# Refining a Minibinder for a DUF3253 Domain-Containing Protein, Mutation by Mutation

The target was a DUF3253 domain-containing protein from *Chitinophaga*, and the binder was a helical minibinder of 85 residues.

Target sequence: MHQNSIISKQIISTVTQRGPDKSTCPSEIARMLFADNWRDYMQQVRDVAIDLQKKGLIIITQKGLPVDINDFKGPIRIKLQNKL

Starting binder sequence: NKNYTPEEFDKLFDKYKENIEDFLYHVFMNEIKSLEKAEKDYKQTLKDVEEFRKNYSLLTEQDKKDLKTLEELLKEAKEILEKLQ

Here is the predicted structure of the unmutated complex.
Amino acid sequence: MHQNSIISKQIISTVTQRGPDKSTCPSEIARMLFADNWRDYMQQVRDVAIDLQKKGLIIITQKGLPVDINDFKGPIRIKLQNKL
Amino acid sequence: NKNYTPEEFDKLFDKYKENIEDFLYHVFMNEIKSLEKAEKDYKQTLKDVEEFRKNYSLLTEQDKKDLKTLEELLKEAKEILEKLQ
Repeated sequence: MHQNSIISKQIISTVTQRGPDKSTCPSEIARMLFADNWRDYMQQVRDVAIDLQKKGLIIITQKGLPVDINDFKGPIRIKLQNKL
Repeated sequence: NKNYTPEEFDKLFDKYKENIEDFLYHVFMNEIKSLEKAEKDYKQTLKDVEEFRKNYSLLTEQDKKDLKTLEELLKEAKEILEKLQ
């Protein structure tokens, strides 16, 4: 559970730094936190991102469109939940 | 070569970075369904990187760091593709 808190904080920090018009991806977050082992943590990062979206803090997209967080596959983008 | 405004190039960089990251996802997560398509996508990412190099002065410092990381990951991805042949 401590590791999920670290992942959550990194996601929020990264998307906040980039602003509402830019995004990140799970591989980028995993590389920041886990270096050479980053591939092993990809699913954990994606799971944390799903939780953050459920809390209304970020949005997960594919090809610019919101995903169904209960049923998606492939590469995703993570960005701030933008109220504008 | 087309002359870019900084704003036009920033949008272009974001788009290309996303496309390169999507390609890298498919290679690193073993989700390659066609080696032919993967090789075409790899060649396209090389052309995208070359465009960034031609316009290096328009990149922010963060973009330059991102470009270096993407180039390193593309080398690793190429190695993976070569093993699949």

Every structure and every verdict on binding below was computed; nothing was measured in a laboratory.

The targeted surface was strongly basic. Target helices supplied R18, R31, R39 and R46, a strand supplied R77, and a loop supplied K22. Among these charges sat one acidic residue, E28, and some less polar ground: W38 and M42 on helices, and G74 and P75 in a loop. S23 and C25, also in loops, completed the site.

The starting binder met this surface mostly through its helix 1. Binder D10 and K17 formed salt bridges with target K22 and E28, while binder Y25, F28 and M29 covered the less polar patch. From helix 3, binder L73 rested against target R31. Each mutant below changed the best design so far, which at first was the starting design.

## N19D

This mutant replaced asparagine with aspartate at position 19 in helix 1, and its predicted effect was neutral. The starting design therefore stayed the best design so far. Binder N19 had no lasting contact with the target, and D19 made only a slight one with target R77. Elsewhere, binder E18 gained a hydrogen bond to target S23. The new negative charge probably mattered little because it engaged the arginine so weakly.

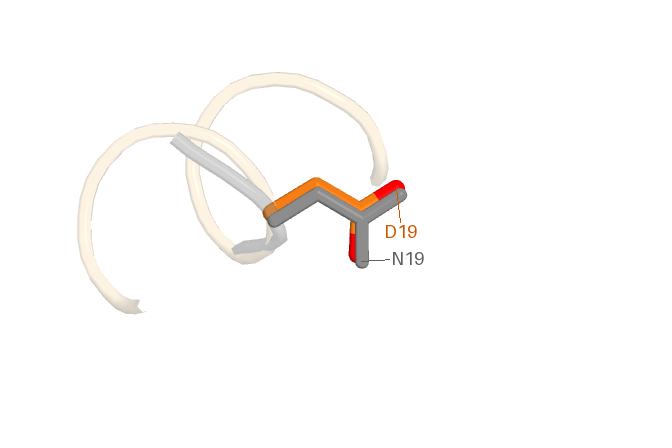
In this and later close-ups the old side chain is gray, the new one orange and target residues blue; here, N19D, with no target residue close enough to be drawn. These views use one predicted model apiece and draw its polar contacts as dashes; the text counts only contacts that most of the models share.

## D10N and H26Y

Two helix 1 mutations were made together, D10N near its start and H26Y toward its end, and the mutant was superior by the score. It became the best design so far. D10 had formed a salt bridge with target K22, whereas N10 had no lasting contact. At position 26, tyrosine kept histidine's place against target P75. Binder E18 also gained a hydrogen bond to target S23. A larger aromatic ring may suit a proline surface, but the two mutations were never separated, so neither can be credited alone.

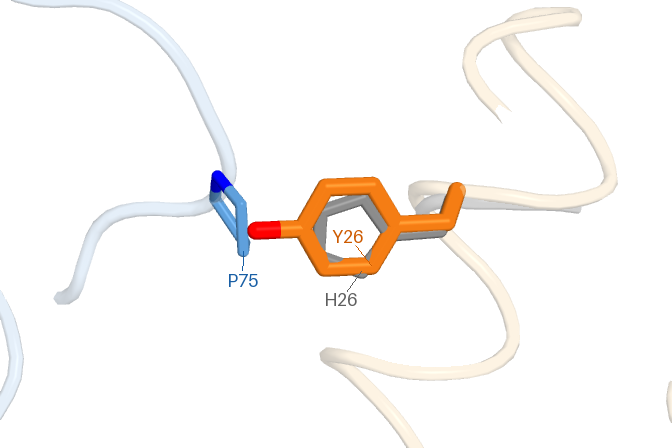
Close-up of H26Y, with target P75.

## F28L

Position 28, on the helix 1 face near target W38, changed from phenylalanine to leucine. By the model, this mutant was about as likely to bind as its parent, so F28 was retained. Phenylalanine had touched target W38 and R39; leucine kept the tryptophan contact but lost the side-chain packing on R39. The hydrogen bond from the binder's own backbone to R39 survived, and binder M29 newly reached W38. Both side chains are nonpolar, which may be why the swap was tolerated.

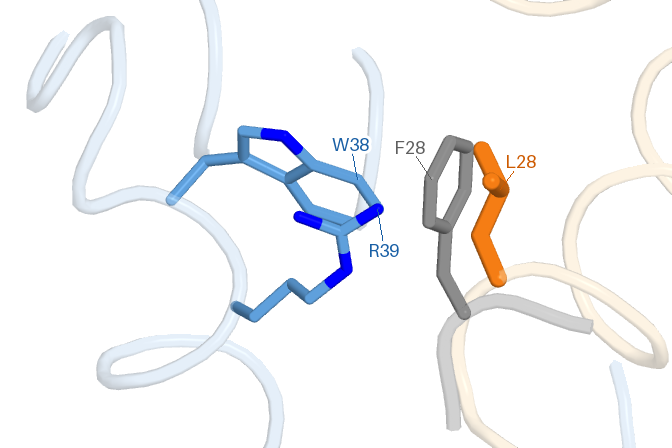
Close-up of F28L, with target W38 and R39.

## D22P

In the middle of helix 1, aspartate 22 became proline, and computed binding went down sharply. The mutation was dropped. D22 had rested on target P75 and formed a salt bridge with target R77. With P22, the model could not settle on a trustworthy placement, so there were no new contacts to interpret. The likely reason is that proline disrupts the backbone hydrogen bonding of a helix, and here it also removed a useful negative charge.

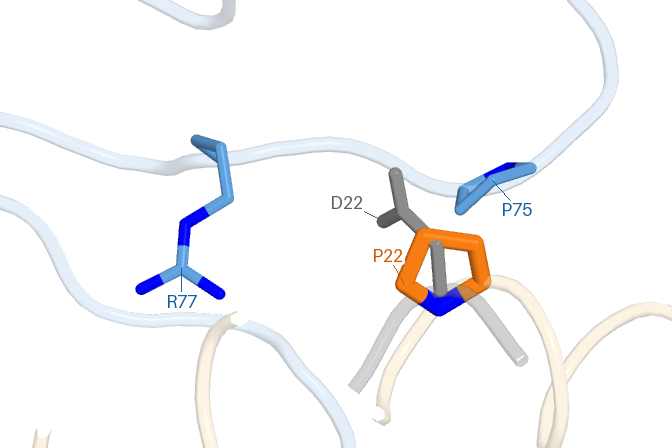
Close-up of D22P, with target P75 and R77.

## K17E

Here lysine 17, in helix 1, was exchanged for glutamate, reversing its charge. The mutant was far inferior by the score, and K17 stayed. The lysine had sat uncomfortably close to target R18, but it had also formed a salt bridge with target E28. No dependable bound arrangement was predicted for E17. A plausible reading is that losing the attraction to E28, and placing a second negative charge near it, outweighed any relief beside R18.

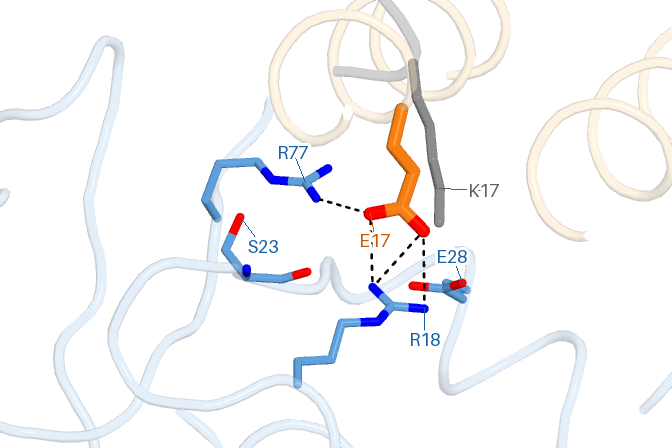
Close-up of K17E, with target R18, S23, E28 and R77.

## Y26M and L73A

This mutant paired Y26M in helix 1 with L73A in helix 3, and the model judged it less likely to bind. Neither mutation was kept. M26 still lay against target P75, as Y26 had. At position 73, leucine had covered target R31, while the smaller alanine touched target W38 instead. Lost side-chain bulk may have weakened the fit, but the pair was tested only together, so the blame cannot be divided.

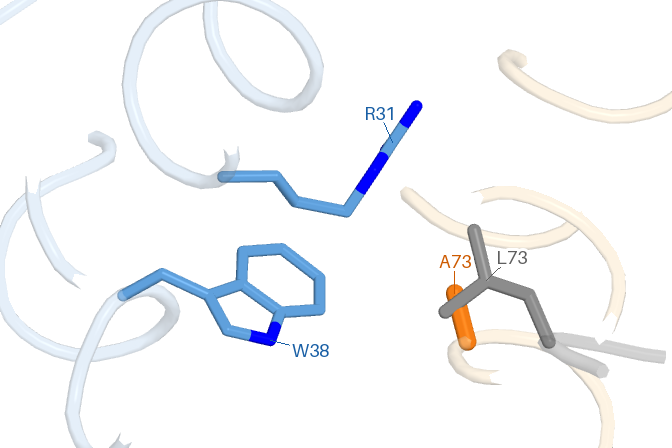
Close-up of L73A, with target R31 and W38.

## L73D

Leucine 73 in helix 3 was next replaced by aspartate, and the predicted effect was negative. Leucine was kept. The mutation did create a salt bridge with target R31, where leucine had made nonpolar contact. Meanwhile, binder E18 lost its hydrogen bond to target S23, and binder E21 lost its contact with target C25. One new charge pair apparently did not repay the loss of a nonpolar side chain along with those contacts.

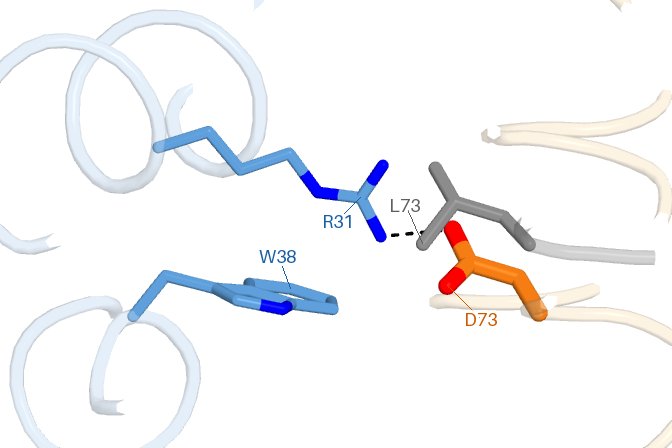
Close-up of L73D, with target R31 and W38.

## Q62E

Near the start of helix 3, glutamine 62 became glutamate, and computed binding stayed essentially level. The mutation was not carried forward. Q62 had no lasting contact with the target, whereas E62 formed a salt bridge with target R18. The opposite charges explain the new contact, but it brought no clear predicted gain. Perhaps a salt bridge at the margin of this site added little to the contacts already present.

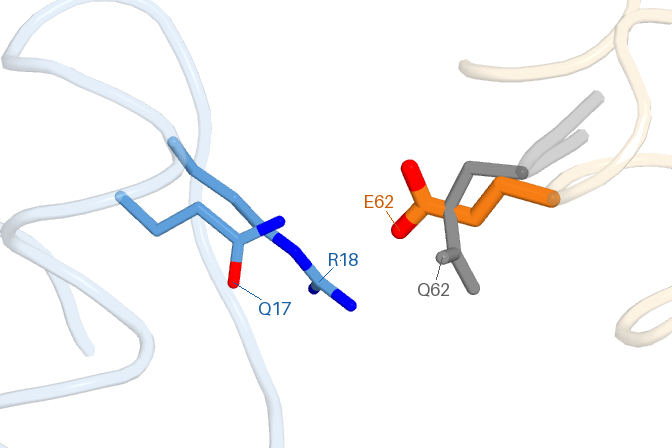
Close-up of Q62E, with target Q17 and R18.

## Y25F

Tyrosine 25, in the second half of helix 1, lost its hydroxyl group in the change to phenylalanine. This mutant was inferior by the score, so Y25 remained. Tyrosine had packed against target M42, G74 and P75. Phenylalanine kept the last two but exchanged M42 for target R46, and binder E18 lost its hydrogen bond to target S23. Because both residues are aromatic, the difference may lie in the hydroxyl's polarity and size, though no contact showed this directly.

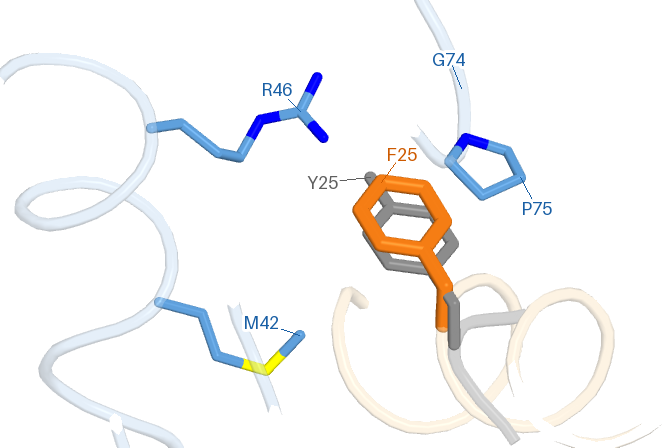
Close-up of Y25F, with target M42, R46, G74 and P75.

## L73Y

Position 73 in helix 3 was tested again, this time with tyrosine, and the predicted effect was strongly negative. Leucine stayed in the best design so far. L73 had packed against target R31; for Y73, the model offered no placement firm enough to read. Tyrosine is much larger than leucine, so crowding is a reasonable inference. Together with L73D, this result pointed toward a nonpolar side chain of moderate size.

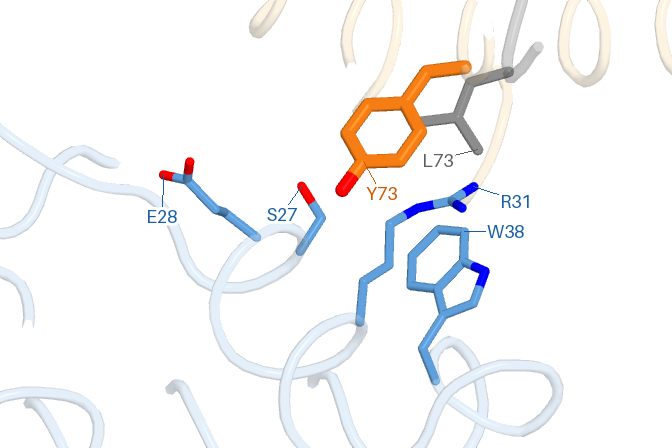
Close-up of L73Y, with target S27, E28, R31 and W38.

## E21Q

Glutamate 21, central in helix 1, became glutamine, which has nearly the same size but no charge. By the model, this mutant was much more likely to bind, and it became the best design so far. E21 had paired with target R31 and touched target C25, but its negative charge lay near that of target E28. Q21 instead formed hydrogen bonds to both E28 and target R77, and packed against E28. Removing the repulsion probably helped, since the neutral side chain could interact favorably with both acidic and basic neighbors.

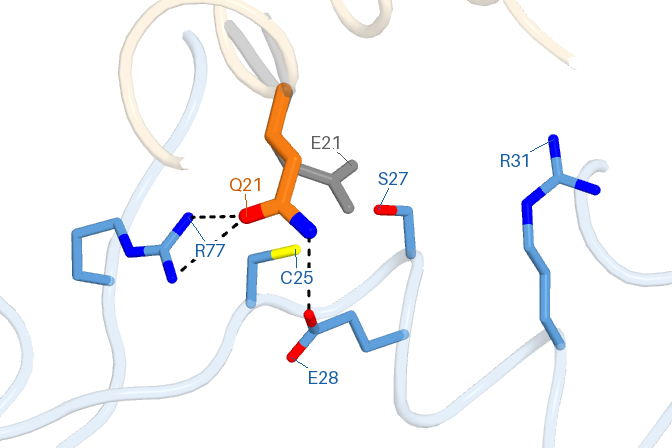
Close-up of E21Q, with target C25, S27, E28, R31 and R77.

## E31P

Just past the end of helix 1, in a loop, glutamate 31 was replaced by proline. Computed binding went down by a large margin, and E31 was restored. The glutamate had made only a glancing contact with target G74, so losing that side chain seems too small a cause. No reliable placement was predicted for the mutant. Proline's rigid backbone may have disturbed the turn after helix 1, but the contacts could not confirm it.

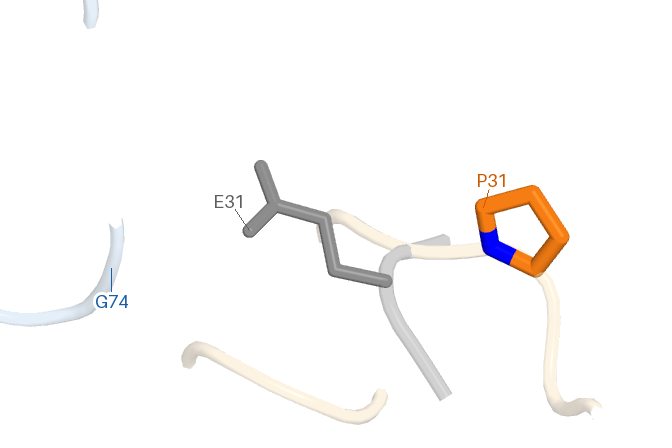
Close-up of E31P, with the variant laid onto the earlier design's pose and target G74 shown.

## E18D

In this mutant, glutamate 18 of helix 1 became aspartate, which keeps the charge on a shorter side chain. It was far inferior by the score, and E18 was kept. E18 had formed a hydrogen bond to target S23 and packed on target R77. D18 still packed on R77 and gained a salt bridge with it, plus a hydrogen bond from the binder's backbone, but lost S23. Binder D14 also left target K22, and binder Q21 no longer packed on target E28. The shorter reach probably cost the S23 contact, though this alone may not explain so large a drop.

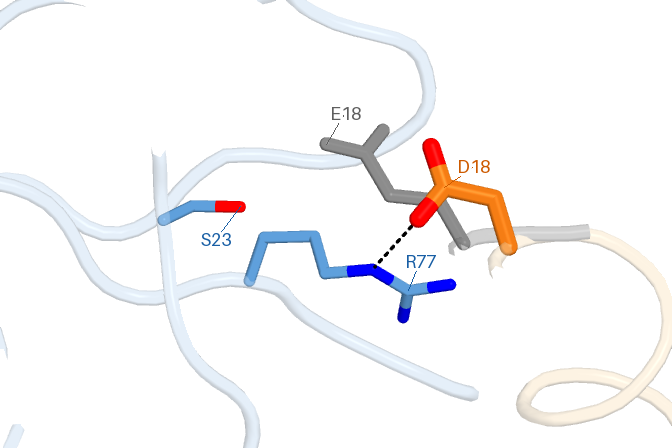
Close-up of E18D, with target S23 and R77.

## K17Y

Position 17 in helix 1 was revisited with tyrosine in place of lysine, and the predicted effect was severely negative. Lysine was retained. K17 had held its salt bridge with target E28 despite the nearby positive charge of target R18. With Y17, no convincing bound arrangement emerged. Glutamate had failed here too, and both substitutes lacked the positive charge that could pair with E28, which is the simplest shared explanation.

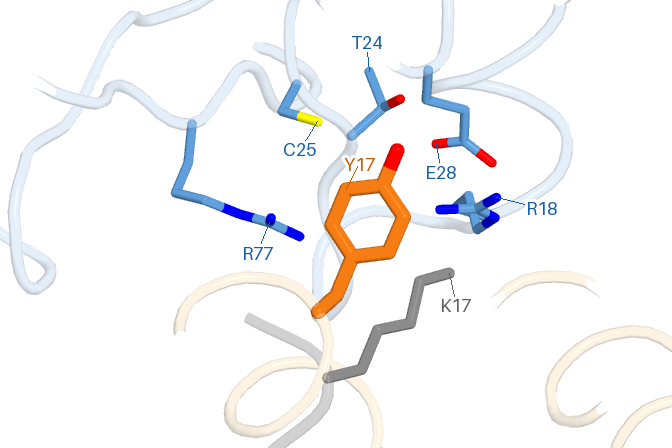
Close-up of K17Y, with target R18, T24, C25, E28 and R77.

## M29Y

Near the end of helix 1, methionine 29 was exchanged for tyrosine, and the model rated the mutant much less likely to bind. M29 stayed. Both side chains packed on target M42. Around them, binder Y25 picked up target R46, T69 reached target R31 and L73 touched target W38, while binder D14 lost target K22. The bulkier, more polar tyrosine may have shifted the fit, but the contacts did not fully account for the size of the decline.

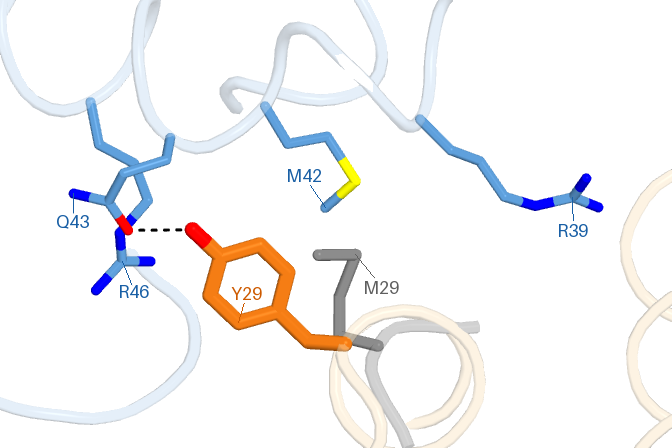
Close-up of M29Y, with target R39, M42, Q43 and R46.

## D48Y

Aspartate 48 lay in helix 2, away from the target, and was changed to tyrosine. The mutant was superior by the score and became the best design so far. Neither side chain had a lasting contact with the target, so the interface offered no explanation. An effect within the binder itself is possible, but the contacts did not test that idea.

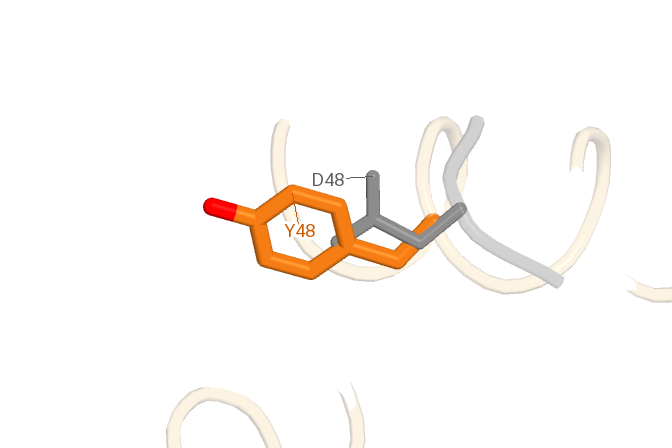
Close-up of D48Y, with no target residue close enough to be drawn.

## The final design

The D48Y mutant was the overall best, carrying D10N, H26Y, E21Q and D48Y. Its predicted binding was far superior to that of the starting design, and its modelled interface was confident.

Final binder sequence: NKNYTPEEFNKLFDKYKENIQDFLYYVFMNEIKSLEKAEKDYKQTLKYVEEFRKNYSLLTEQDKKDLKTLEELLKEAKEILEKLQ

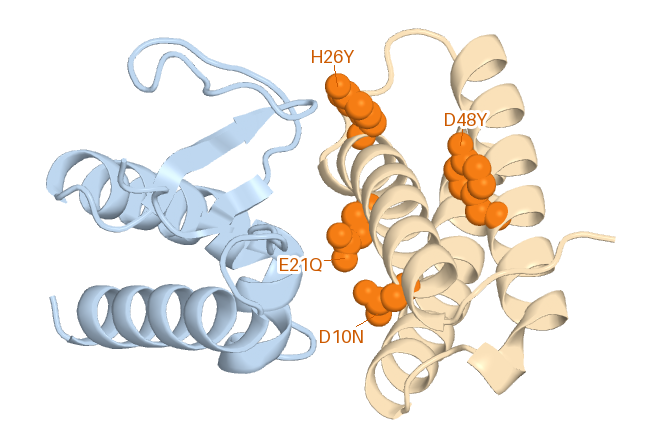
The whole final complex, with the target pale blue, the binder pale orange, and the side chains that differ from the start as orange spheres.

## What this target wants from a binder

The predictions favored a binder whose helix 1 carried most of the interface, matching charge where the target was charged and placing nonpolar or aromatic groups elsewhere. Position 17 favored lysine, facing target E28; neither glutamate nor tyrosine replaced it. Position 18 favored glutamate, long enough to reach target S23 as well as R77. Position 21 favored neutral, polar glutamine between target E28 and R77.

Toward the end of that helix, tyrosine was preferred over phenylalanine at position 25, and methionine over tyrosine at position 29. Position 28 accepted either phenylalanine or leucine against target W38. Tyrosine at position 26 suited target P75 in the final model, but its value remained uncertain because it was only ever changed alongside another residue. The same doubt applied to asparagine at position 10. In helix 3, position 73 favored leucine: aspartate and tyrosine were both worse, and alanine was tested only in a pair.

The predictions advised against proline at positions 22 and 31, and against a negative charge beside target E28 without a clear gain in return. They also warned that a new salt bridge was not enough by itself: L73D and E18D each gained one and still fell, while Q62E gained one and stayed level. Finally, D48Y was a reminder that a predicted improvement can arise away from the interface, for reasons the contacts do not reveal.